# Side-chain swaps in a minibinder against nucleoid-associated protein TBR22_10830

The target is nucleoid-associated protein TBR22_10830, from Acidobacteriota: MTKADQTGIPKAEGRMTKADEVQMNIQKMMQQAQQMQEKMQRQMAETVIEATAGGGLVSVKVNGAKQLLAITLDPEAVNKDDVEMLQDAILAAVQDAQRKADEKMNSTMSGMLGGLKLPGM

The starting binder has 91 residues: SEKAEKLITIGASLLAIFYILSSEENKKKVEKIKKDFEKAVKEGDEEKLIKIIKKIIKEIKKLLKEKGPSYDKLKKALKALEKEFKKVENN

The predicted pose of the binder on its target:
């Protein structure tokens, strides 16, 4: 890529035009966005949120995508004469875990968007 | 021009948000819009840039329609970028 050396007329081969600089910046931003998307997908799968209810006798785990991973019951939480209490505890734990997962993923997204330096923000 | 530079910055930011939101099934659409945007930037075509930005905003809104609180920050970013776009478009 040394065409300027052969013609005696300086070429812009070692010099970028303004349009070339703008295009290179767009490509760099798109690479950053792709990395952020990959990081977000990884964080959704790998992040584990745990919540408890029923005095700690019911435990629930979800991932960052709010998929349910586990329900753990202490045998003392299981009372056949009060199934409604167990159902309420499980529901409370699931709802709390899902809320925490939303907060965690929103915080992760906020950090990534800060790196993009968006106009008007 | 200054207007074109502002449109390019807004469009690139919106395209980045579109990339972050897109799943595998949307990847071909995202790549086509990216190529169209890059071509409009290279040509300095302000009218084309405006059309592509509007299309990107429409696609982002479609994706965000079904998203919950995990995406609140992206919703805010979209609103800020739309506001800036309208200011630039009206000048």
């Amino acid at each position: 890529m040394t065409k300027a050396d052969q013609t005696g007329i300086p070429k812009a081969e070692g010099r970028m035009t303004k349009a070339d600089e703008v295009q290179m910046n767009i490509q760099k931003m798109m690479q950053q966005a792709q990395q952020m998307q990959e990081k977000m997908q990884r964080q959704m799968a790998e992040t584990v949120i745990e919540a408890t209810a029923g005095g700690g006798l019911v435990s629930v785990k979800v991932n960052g995508a709010k998929q349910l991973l586990a329900i753990t019951l202490d045998p003392e939480a299981v009372n056949k004469d009060d199934v409604e209490m167990l159902q309420d505890a499980i529901l409370a734990a699931v709802q709390d875990a899902q809320r925490k997962a939303d907060e965690k993923m929103n915080s992760t997204m906020s950090g990534m968007l800060g790196g993009l330096k968006l106009p008007g923000m | 021009s200054e207007k074109a530079e502002k449109l390019i910055t807004i469009g690139a930011s919106l395209l980045a948000i579109f990339y972050i939101l897109s799943s595998e099934e949307n990847k071909k659409k995202v790549e086509k819009i990216k190529k169209d945007f890059e071509k409009a930037v290279k040509e300095g075509d302000e009218e084309k840039l405006i059309k592509i930005i509007k299309k990107i905003i429409k696609e982002i809104k479609k994706l965000l329609k079904e998203k919950g609180p995990s995406y609140d920050k992206l919703k805010k970013a979209l609103k800020a970028l739309e506001k800036e776009f309208k200011k630039v478009e009206n000048n």

The site is mostly helical and rich in methionine. Binder helices 1 and 2 lie along the target stretch from Lys18 to Met44, where polar Gln37 sits among hydrophobic side chains. Binder helix 4 and the loop before it mainly meet a second stretch, from Ala101 through Met109 and Leu113 to the target's tail, Leu118 to Met121. All structures and outcomes here come from computation, and none is measured in an experiment.

## 1. Thr9 to Asp

Swapping Thr9 to Asp in binder helix 1 improves the modelled interface. Thr9 rests against target Pro119, whereas Asp9 has no lasting partner. Elsewhere, binder Ile20 gains a backbone hydrogen bond to target Gln37, and binder Val41 leaves target Ile26. The local contacts do not explain the gain, which may be indirect. This mutant becomes the baseline.

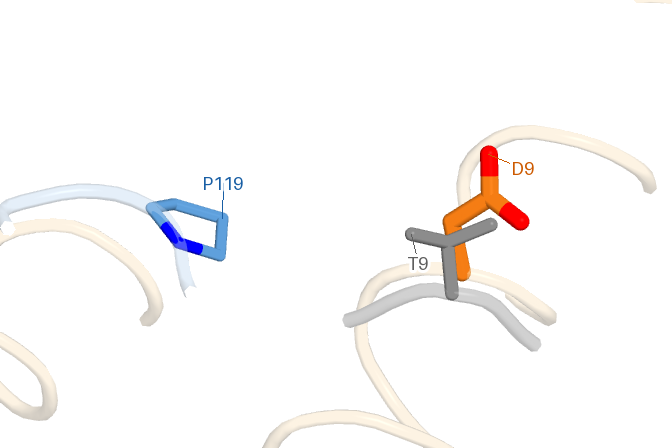
Thr9 to Asp near target Pro119, with the old side chain gray, the new one orange and target residues blue. These views use one predicted model apiece and draw its polar contacts as dashes; only those that persist from model to model count as bonds in the text.

## 2. Leu74 to Phe

With Leu74 to Phe in binder helix 4, the modelled interface improves. Phe keeps the leucine's contacts with target Met109 and Leu113 and also reaches Met40. Binder Lys34 adds a hydrogen bond to target Gln27, and binder Ser70 meets target Met109. Flexible methionines fit well around aromatic rings, and this ring probably helps by bridging both target stretches. Phe74 is carried forward.

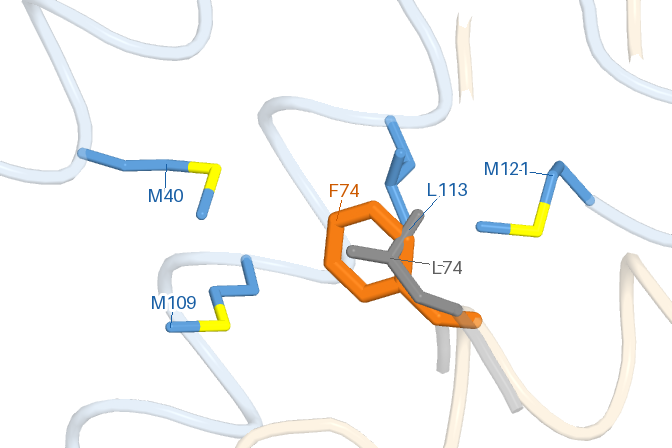
Leu74 to Phe, with target Met40, Met109, Leu113 and Met121.

## 3. Phe37 to Trp

This mutant takes Phe37 to Trp in binder helix 2, and the modelled interface deteriorates. Phe37 lies against target Ile26, which Trp only grazes, and binder Glu38 loses contact with target Gln23. The larger ring apparently cannot settle in the same place. The baseline keeps Phe37.

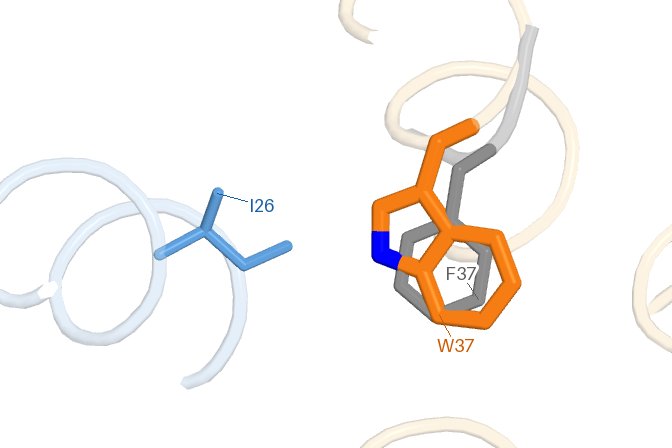
Phe37 to Trp beside target Ile26.

## 4. Phe74 to Trp

Changing binder Phe74 to Trp makes the modelled interface deteriorate. Trp retains target Met109 and Leu113, adds Leu116 and donates a hydrogen bond to the Met109 backbone, but it gives up Met40. Binder Ser70 also loses Met109, while binder Ile20 and Ala77 pick up target leucines. The additions seem not to replace the bridge to Met40, and Phe74 stays.

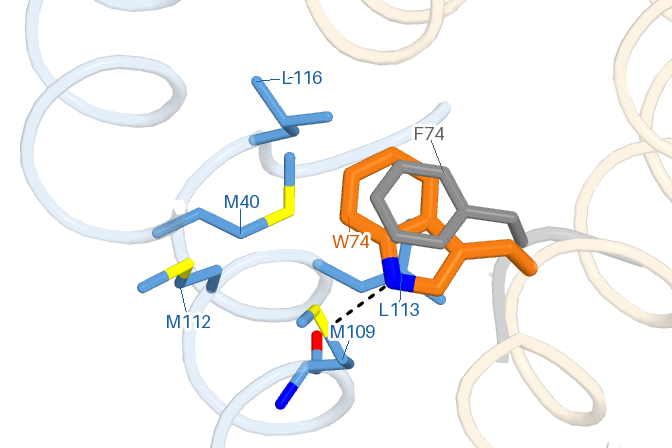
Phe74 to Trp among target Met40, Met109, Met112, Leu113 and Leu116.

## 5. Tyr71 to Ile

On swapping Tyr71 to Ile, in the binder loop before helix 4, the modelled interface deteriorates sharply. Tyr71 spans target Met44 and Met109, whereas Ile merely brushes Asn106. The losses spread: binder Pro69, Tyr19 and Lys34 let go of target Asp102, Met30 and Gln27, respectively. A short, branched side chain probably lacks the reach needed here, despite being hydrophobic. Tyr71 is retained.

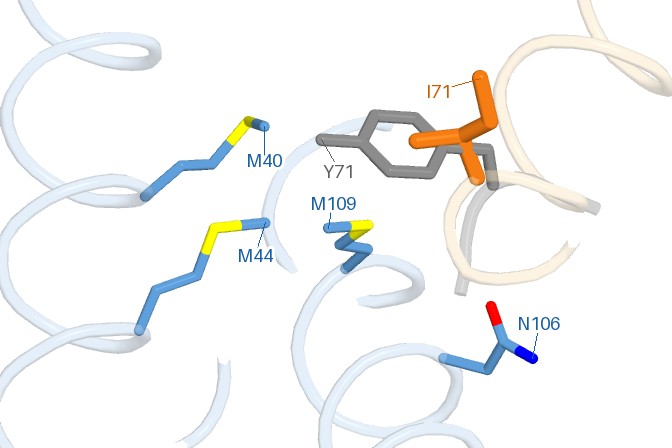
Tyr71 to Ile, with target Met40, Met44, Asn106 and Met109.

## 6. Tyr19 to Asp

The swap is Tyr19 to Asp in binder helix 1, and the modelled interface deteriorates. Tyr19 covers target Met30, Ala33 and Gln34, and its backbone hydrogen bonds to Gln37. Asp keeps only Met30, and neighbouring binder Ile20 loses target Met36. A small charged group is likely a poor cover for this largely nonpolar helix face. The swap is dropped.

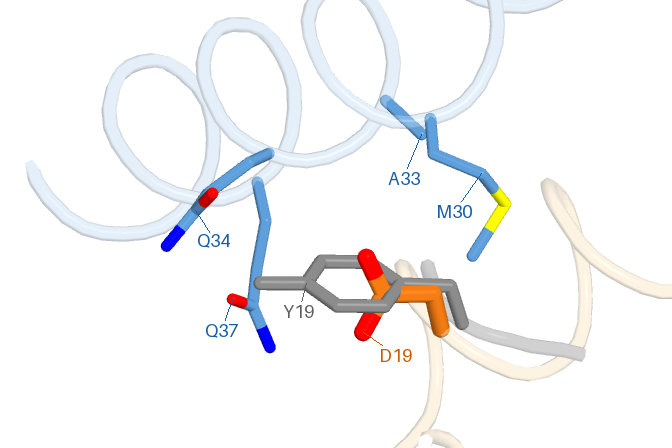
Tyr19 to Asp facing target Met30, Ala33, Gln34 and Gln37.

## 7. Phe74 to Tyr

With binder Phe74 to Tyr, the modelled interface deteriorates severely. Tyr still touches target Met109 and Leu113 and hydrogen bonds to their backbones, but loses Met40. Despite some gains elsewhere, binder Tyr19 and Ile20 both lose their backbone bonds to target Gln37. Satisfying the added hydroxyl may pull the ring away from Met40 and disturb helix 1. The baseline stands.

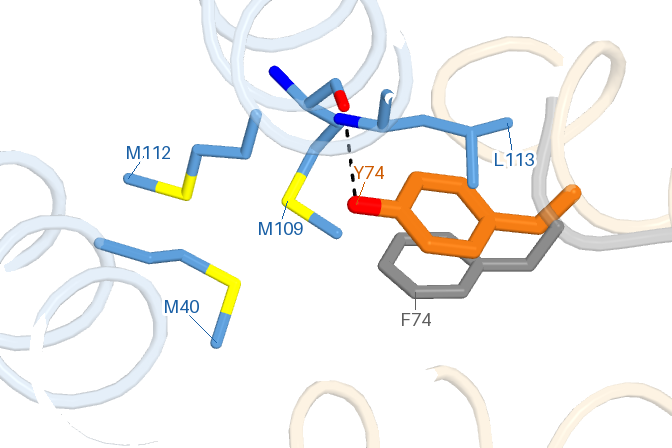
Phe74 to Tyr among target Met40, Met109, Met112 and Leu113.

## 8. Asp72 to Tyr

Asp72 to Tyr, at the start of binder helix 4, leaves the modelled interface about the same. Either residue only skims target Asn106, which suggests that neither the charge nor the ring contributes much. Asp72 remains in the baseline.

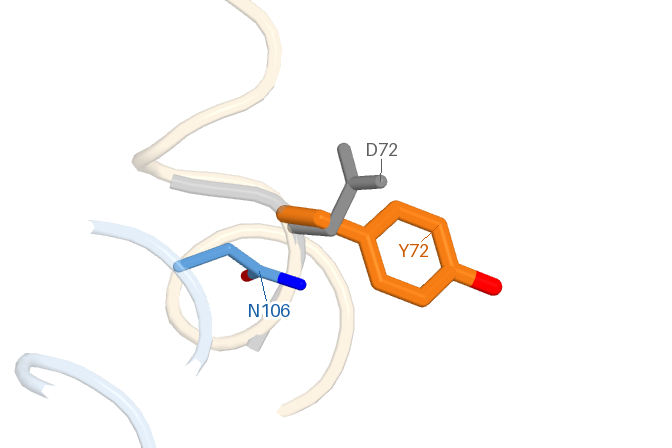
Asp72 to Tyr next to target Asn106.

## 9. Pro69 to Val

After Pro69 to Val in the binder loop, the modelled interface deteriorates. Val touches target Asp102 just as Pro does. The difference appears at binder Ser70, which trades its hydrogen bond to Asp102 for simple contact and loses target Met109. Proline's restricted backbone plausibly holds the loop in a useful shape, and it is kept.

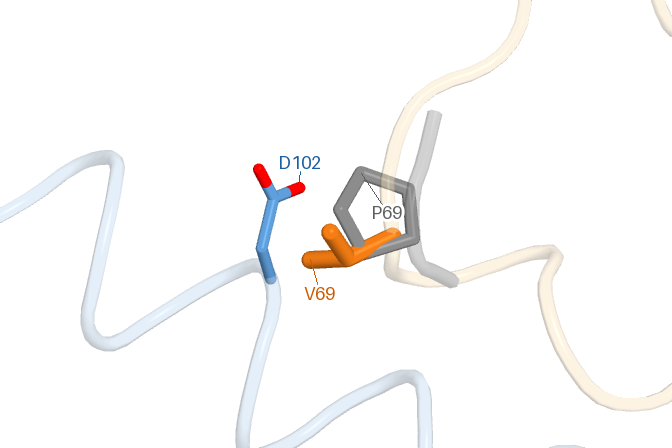
Pro69 to Val beside target Asp102.

## 10. Leu81 to Trp

This mutant carries Leu81 to Trp in binder helix 4, and the modelled interface holds steady. Trp keeps the contact with target Pro119 and adds Leu118. Extra coverage of this possibly mobile tail seems to be worth little. Leu81 stays.

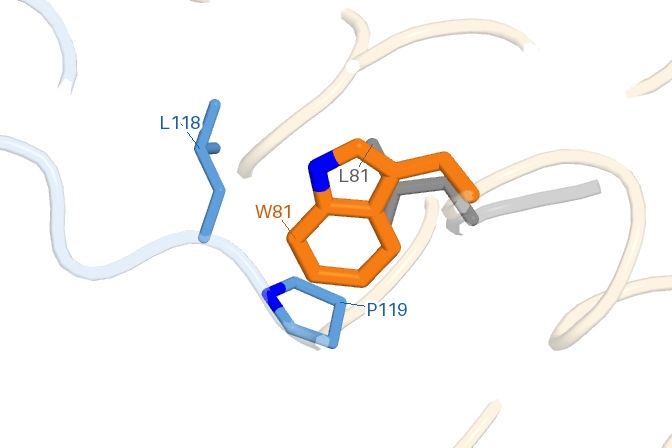
Leu81 to Trp, with target Leu118 and Pro119.

## 11. Lys73 to Gly

Swapping Lys73 to Gly near the start of binder helix 4 improves the modelled interface greatly. In the baseline, Lys73 lies against target Ser110, Leu113 and Met121. Gly gives up those contacts and makes a backbone hydrogen bond to target Asn106, as Lys73 does in the starting design. Binder Phe74 now reaches target Met36 and binder Glu84 meets target Gly120, although binder Ile17 and Ser70 lose some packing.

Removing the long side chain may let the helix sit closer and seat Phe74 more deeply. Gly73 joins Asp9 and Phe74 in the baseline.

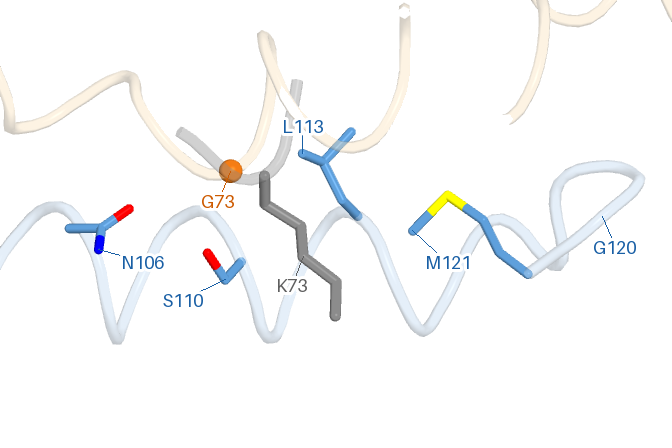
Lys73 to Gly, with target Asn106, Ser110, Leu113, Gly120 and Met121.

## 12. Ser13 to Gly

Ser13 to Gly in binder helix 1 makes no clear difference to the modelled interface. Ser has only glancing contact with target Met29, Leu118 and Pro119, and Gly with Leu118 alone. Binder Ile10 and Ile17 gain contacts on the target's tail without evident benefit. The swap is not adopted.

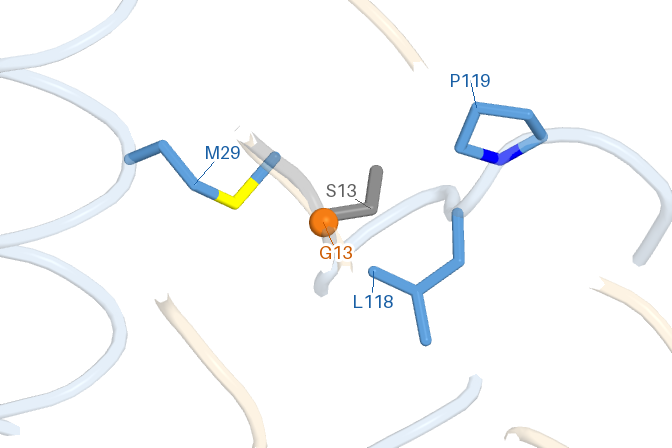
Ser13 to Gly near target Met29, Leu118 and Pro119.

## 13. Phe74 to Pro

When the binder takes Phe74 to Pro, the modelled interface deteriorates steeply. Pro holds target Met109 and Leu113 but reaches neither Met36 nor Met40, and the backbone bonds from binder Tyr19 and Ile20 to target Gln37 vanish. Proline may also alter the local backbone. Of the residues tried here, only Phe contacts Met40, which supports the bridging explanation. It stays in the baseline.

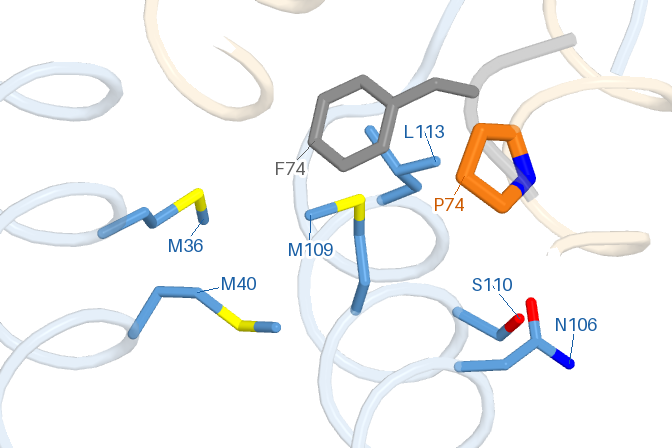
Phe74 to Pro among target Met36, Met40, Asn106, Met109, Ser110 and Leu113.

## 14. Ile8 to Leu

With Ile8 to Leu in binder helix 1, the modelled interface is essentially unchanged. Both isomers touch target Val22, and Leu also reaches Ile26. More hydrophobic contact at this end of the site appears to add little, so Ile8 remains.

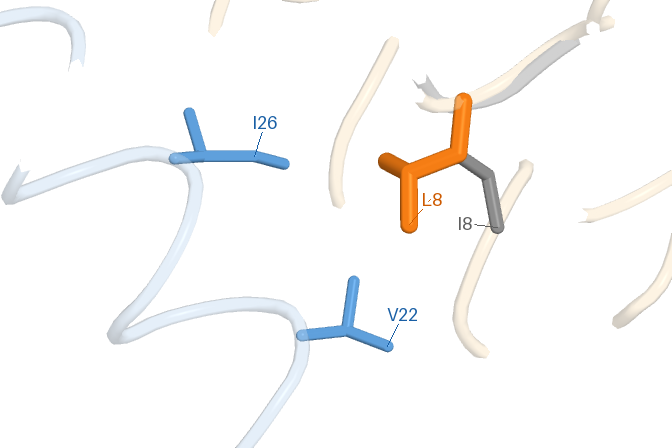
Ile8 to Leu beside target Val22 and Ile26.

## 15. Ile8 to Thr

Taking binder Ile8 to Thr also leaves the modelled interface level with the baseline. The smaller, more polar Thr only grazes target Val22 and Ile26. Since neither adding nor loosening contact matters much, the position looks tolerant. The mutant is set aside.

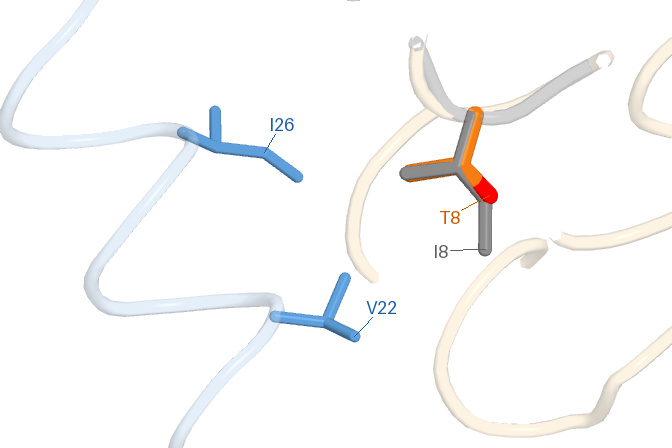
Ile8 to Thr beside target Val22 and Ile26.

## 16. Asp9 to Ile

The binder swap Asp9 to Ile has no appreciable effect on the modelled interface. Ile settles against target Pro119, which Asp hardly reaches. That such different residues do equally well argues against a specific need for negative charge, and leaves the earlier gain over Thr unexplained. Asp9 is kept.

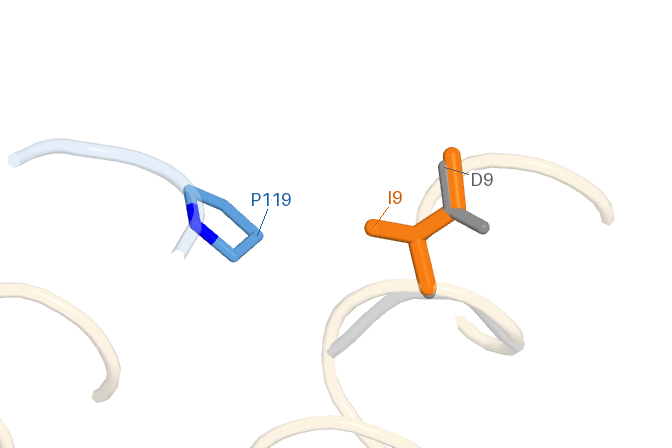
Asp9 to Ile near target Pro119.

## 17. Glu84 to Asp

Following Glu84 to Asp in binder helix 4, the modelled interface stays much as it is. The shorter acid draws back from target Gly120, and binder Ala80 and Leu81 lose their contacts with the tail. Meanwhile binder Ala12 meets target Met29, and binder Ser13 touches target Leu118 and hydrogen bonds to the Pro119 backbone. These shifts may cancel out. Glu84 remains.

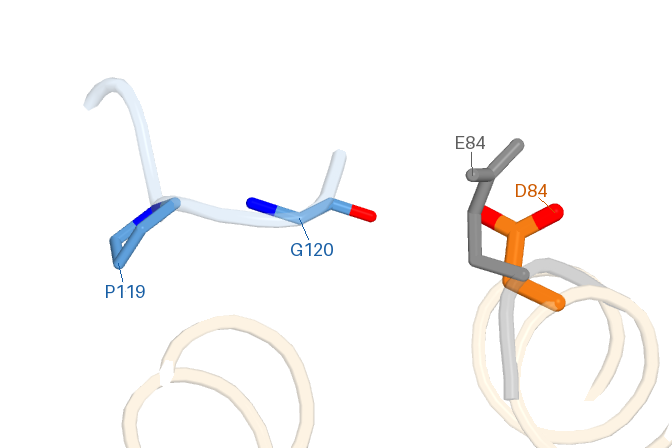
Glu84 to Asp, with target Pro119 and Gly120.

## 18. Glu46 to Leu

For Glu46 to Leu in binder helix 3, the modelled interface neither improves nor deteriorates. Neither side chain has a persistent contact with the target, consistent with a position outside the interface. The baseline is unaltered.

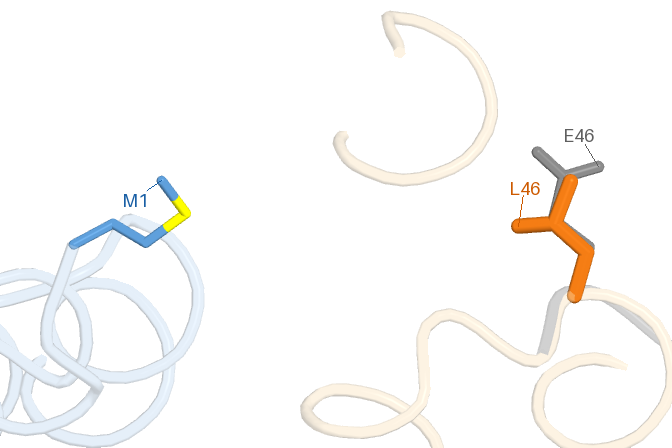
Glu46 to Leu, shown with target Met1.

## 19. Glu38 to Ser

Glu38 to Ser in binder helix 2 gives a modelled interface comparable to the baseline. Glu leans against target Gln23, whereas Ser hydrogen bonds to it through both backbone and side chain. Such bonds may simply replace those made with water. The swap is not carried forward.

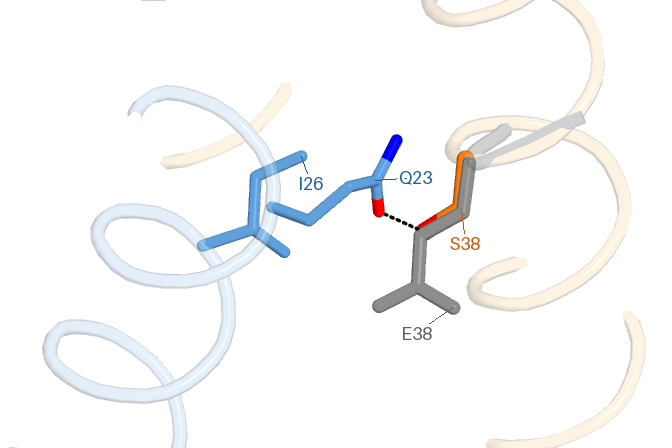
Glu38 to Ser near target Gln23 and Ile26.

## The resulting design and what the target wants

The best design is mutant 11, which combines Thr9 to Asp, Leu74 to Phe and Lys73 to Gly. Its modelled interface is greatly improved over the start and is predicted with confidence.

Final sequence: SEKAEKLIDIGASLLAIFYILSSEENKKKVEKIKKDFEKAVKEGDEEKLIKIIKKIIKEIKKLLKEKGPSYDGFKKALKALEKEFKKVENN

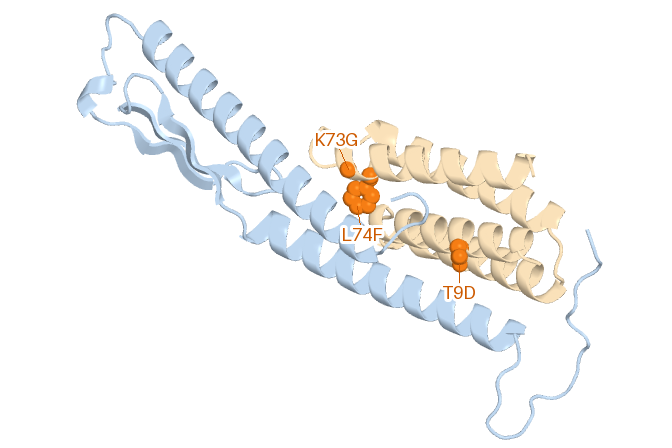
The whole final complex, with the target pale blue, the binder pale orange and side chains that differ from the start as orange spheres.

The predictions favor a binder that joins the target's two methionine-rich stretches. At binder position 74 they favor Phe, whose nonpolar ring contacts target Met36, Met40, Met109 and Leu113 together. Beside it they prefer Gly to Lys at 73, with the backbone bonded to target Asn106. The preceding binder loop does better with rigid Pro69 and aromatic Tyr71 than with the branched aliphatic residues tried.

Along the first target stretch, the predictions favor binder Tyr19 over target Met30, Ala33 and Gln34, and binder Phe37 against target Ile26. The backbone hydrogen bonds from binder Tyr19 and Ile20 to target Gln37 look worth preserving, since both disappear in two of the largest setbacks. Binder position 9 does better with Asp than Thr, though Ile later matches Asp. Binder positions 8, 13, 38, 46, 72, 81 and 84 tolerate the swaps tried without benefiting.

The predictions disfavor Tyr, Trp or Pro at binder position 74, Trp at 37, Ile at 71, Asp at 19 and Val at 69. Added bulk or a new hydrogen bond is not enough by itself to improve predicted binding, especially when it costs contact with the target's central methionines.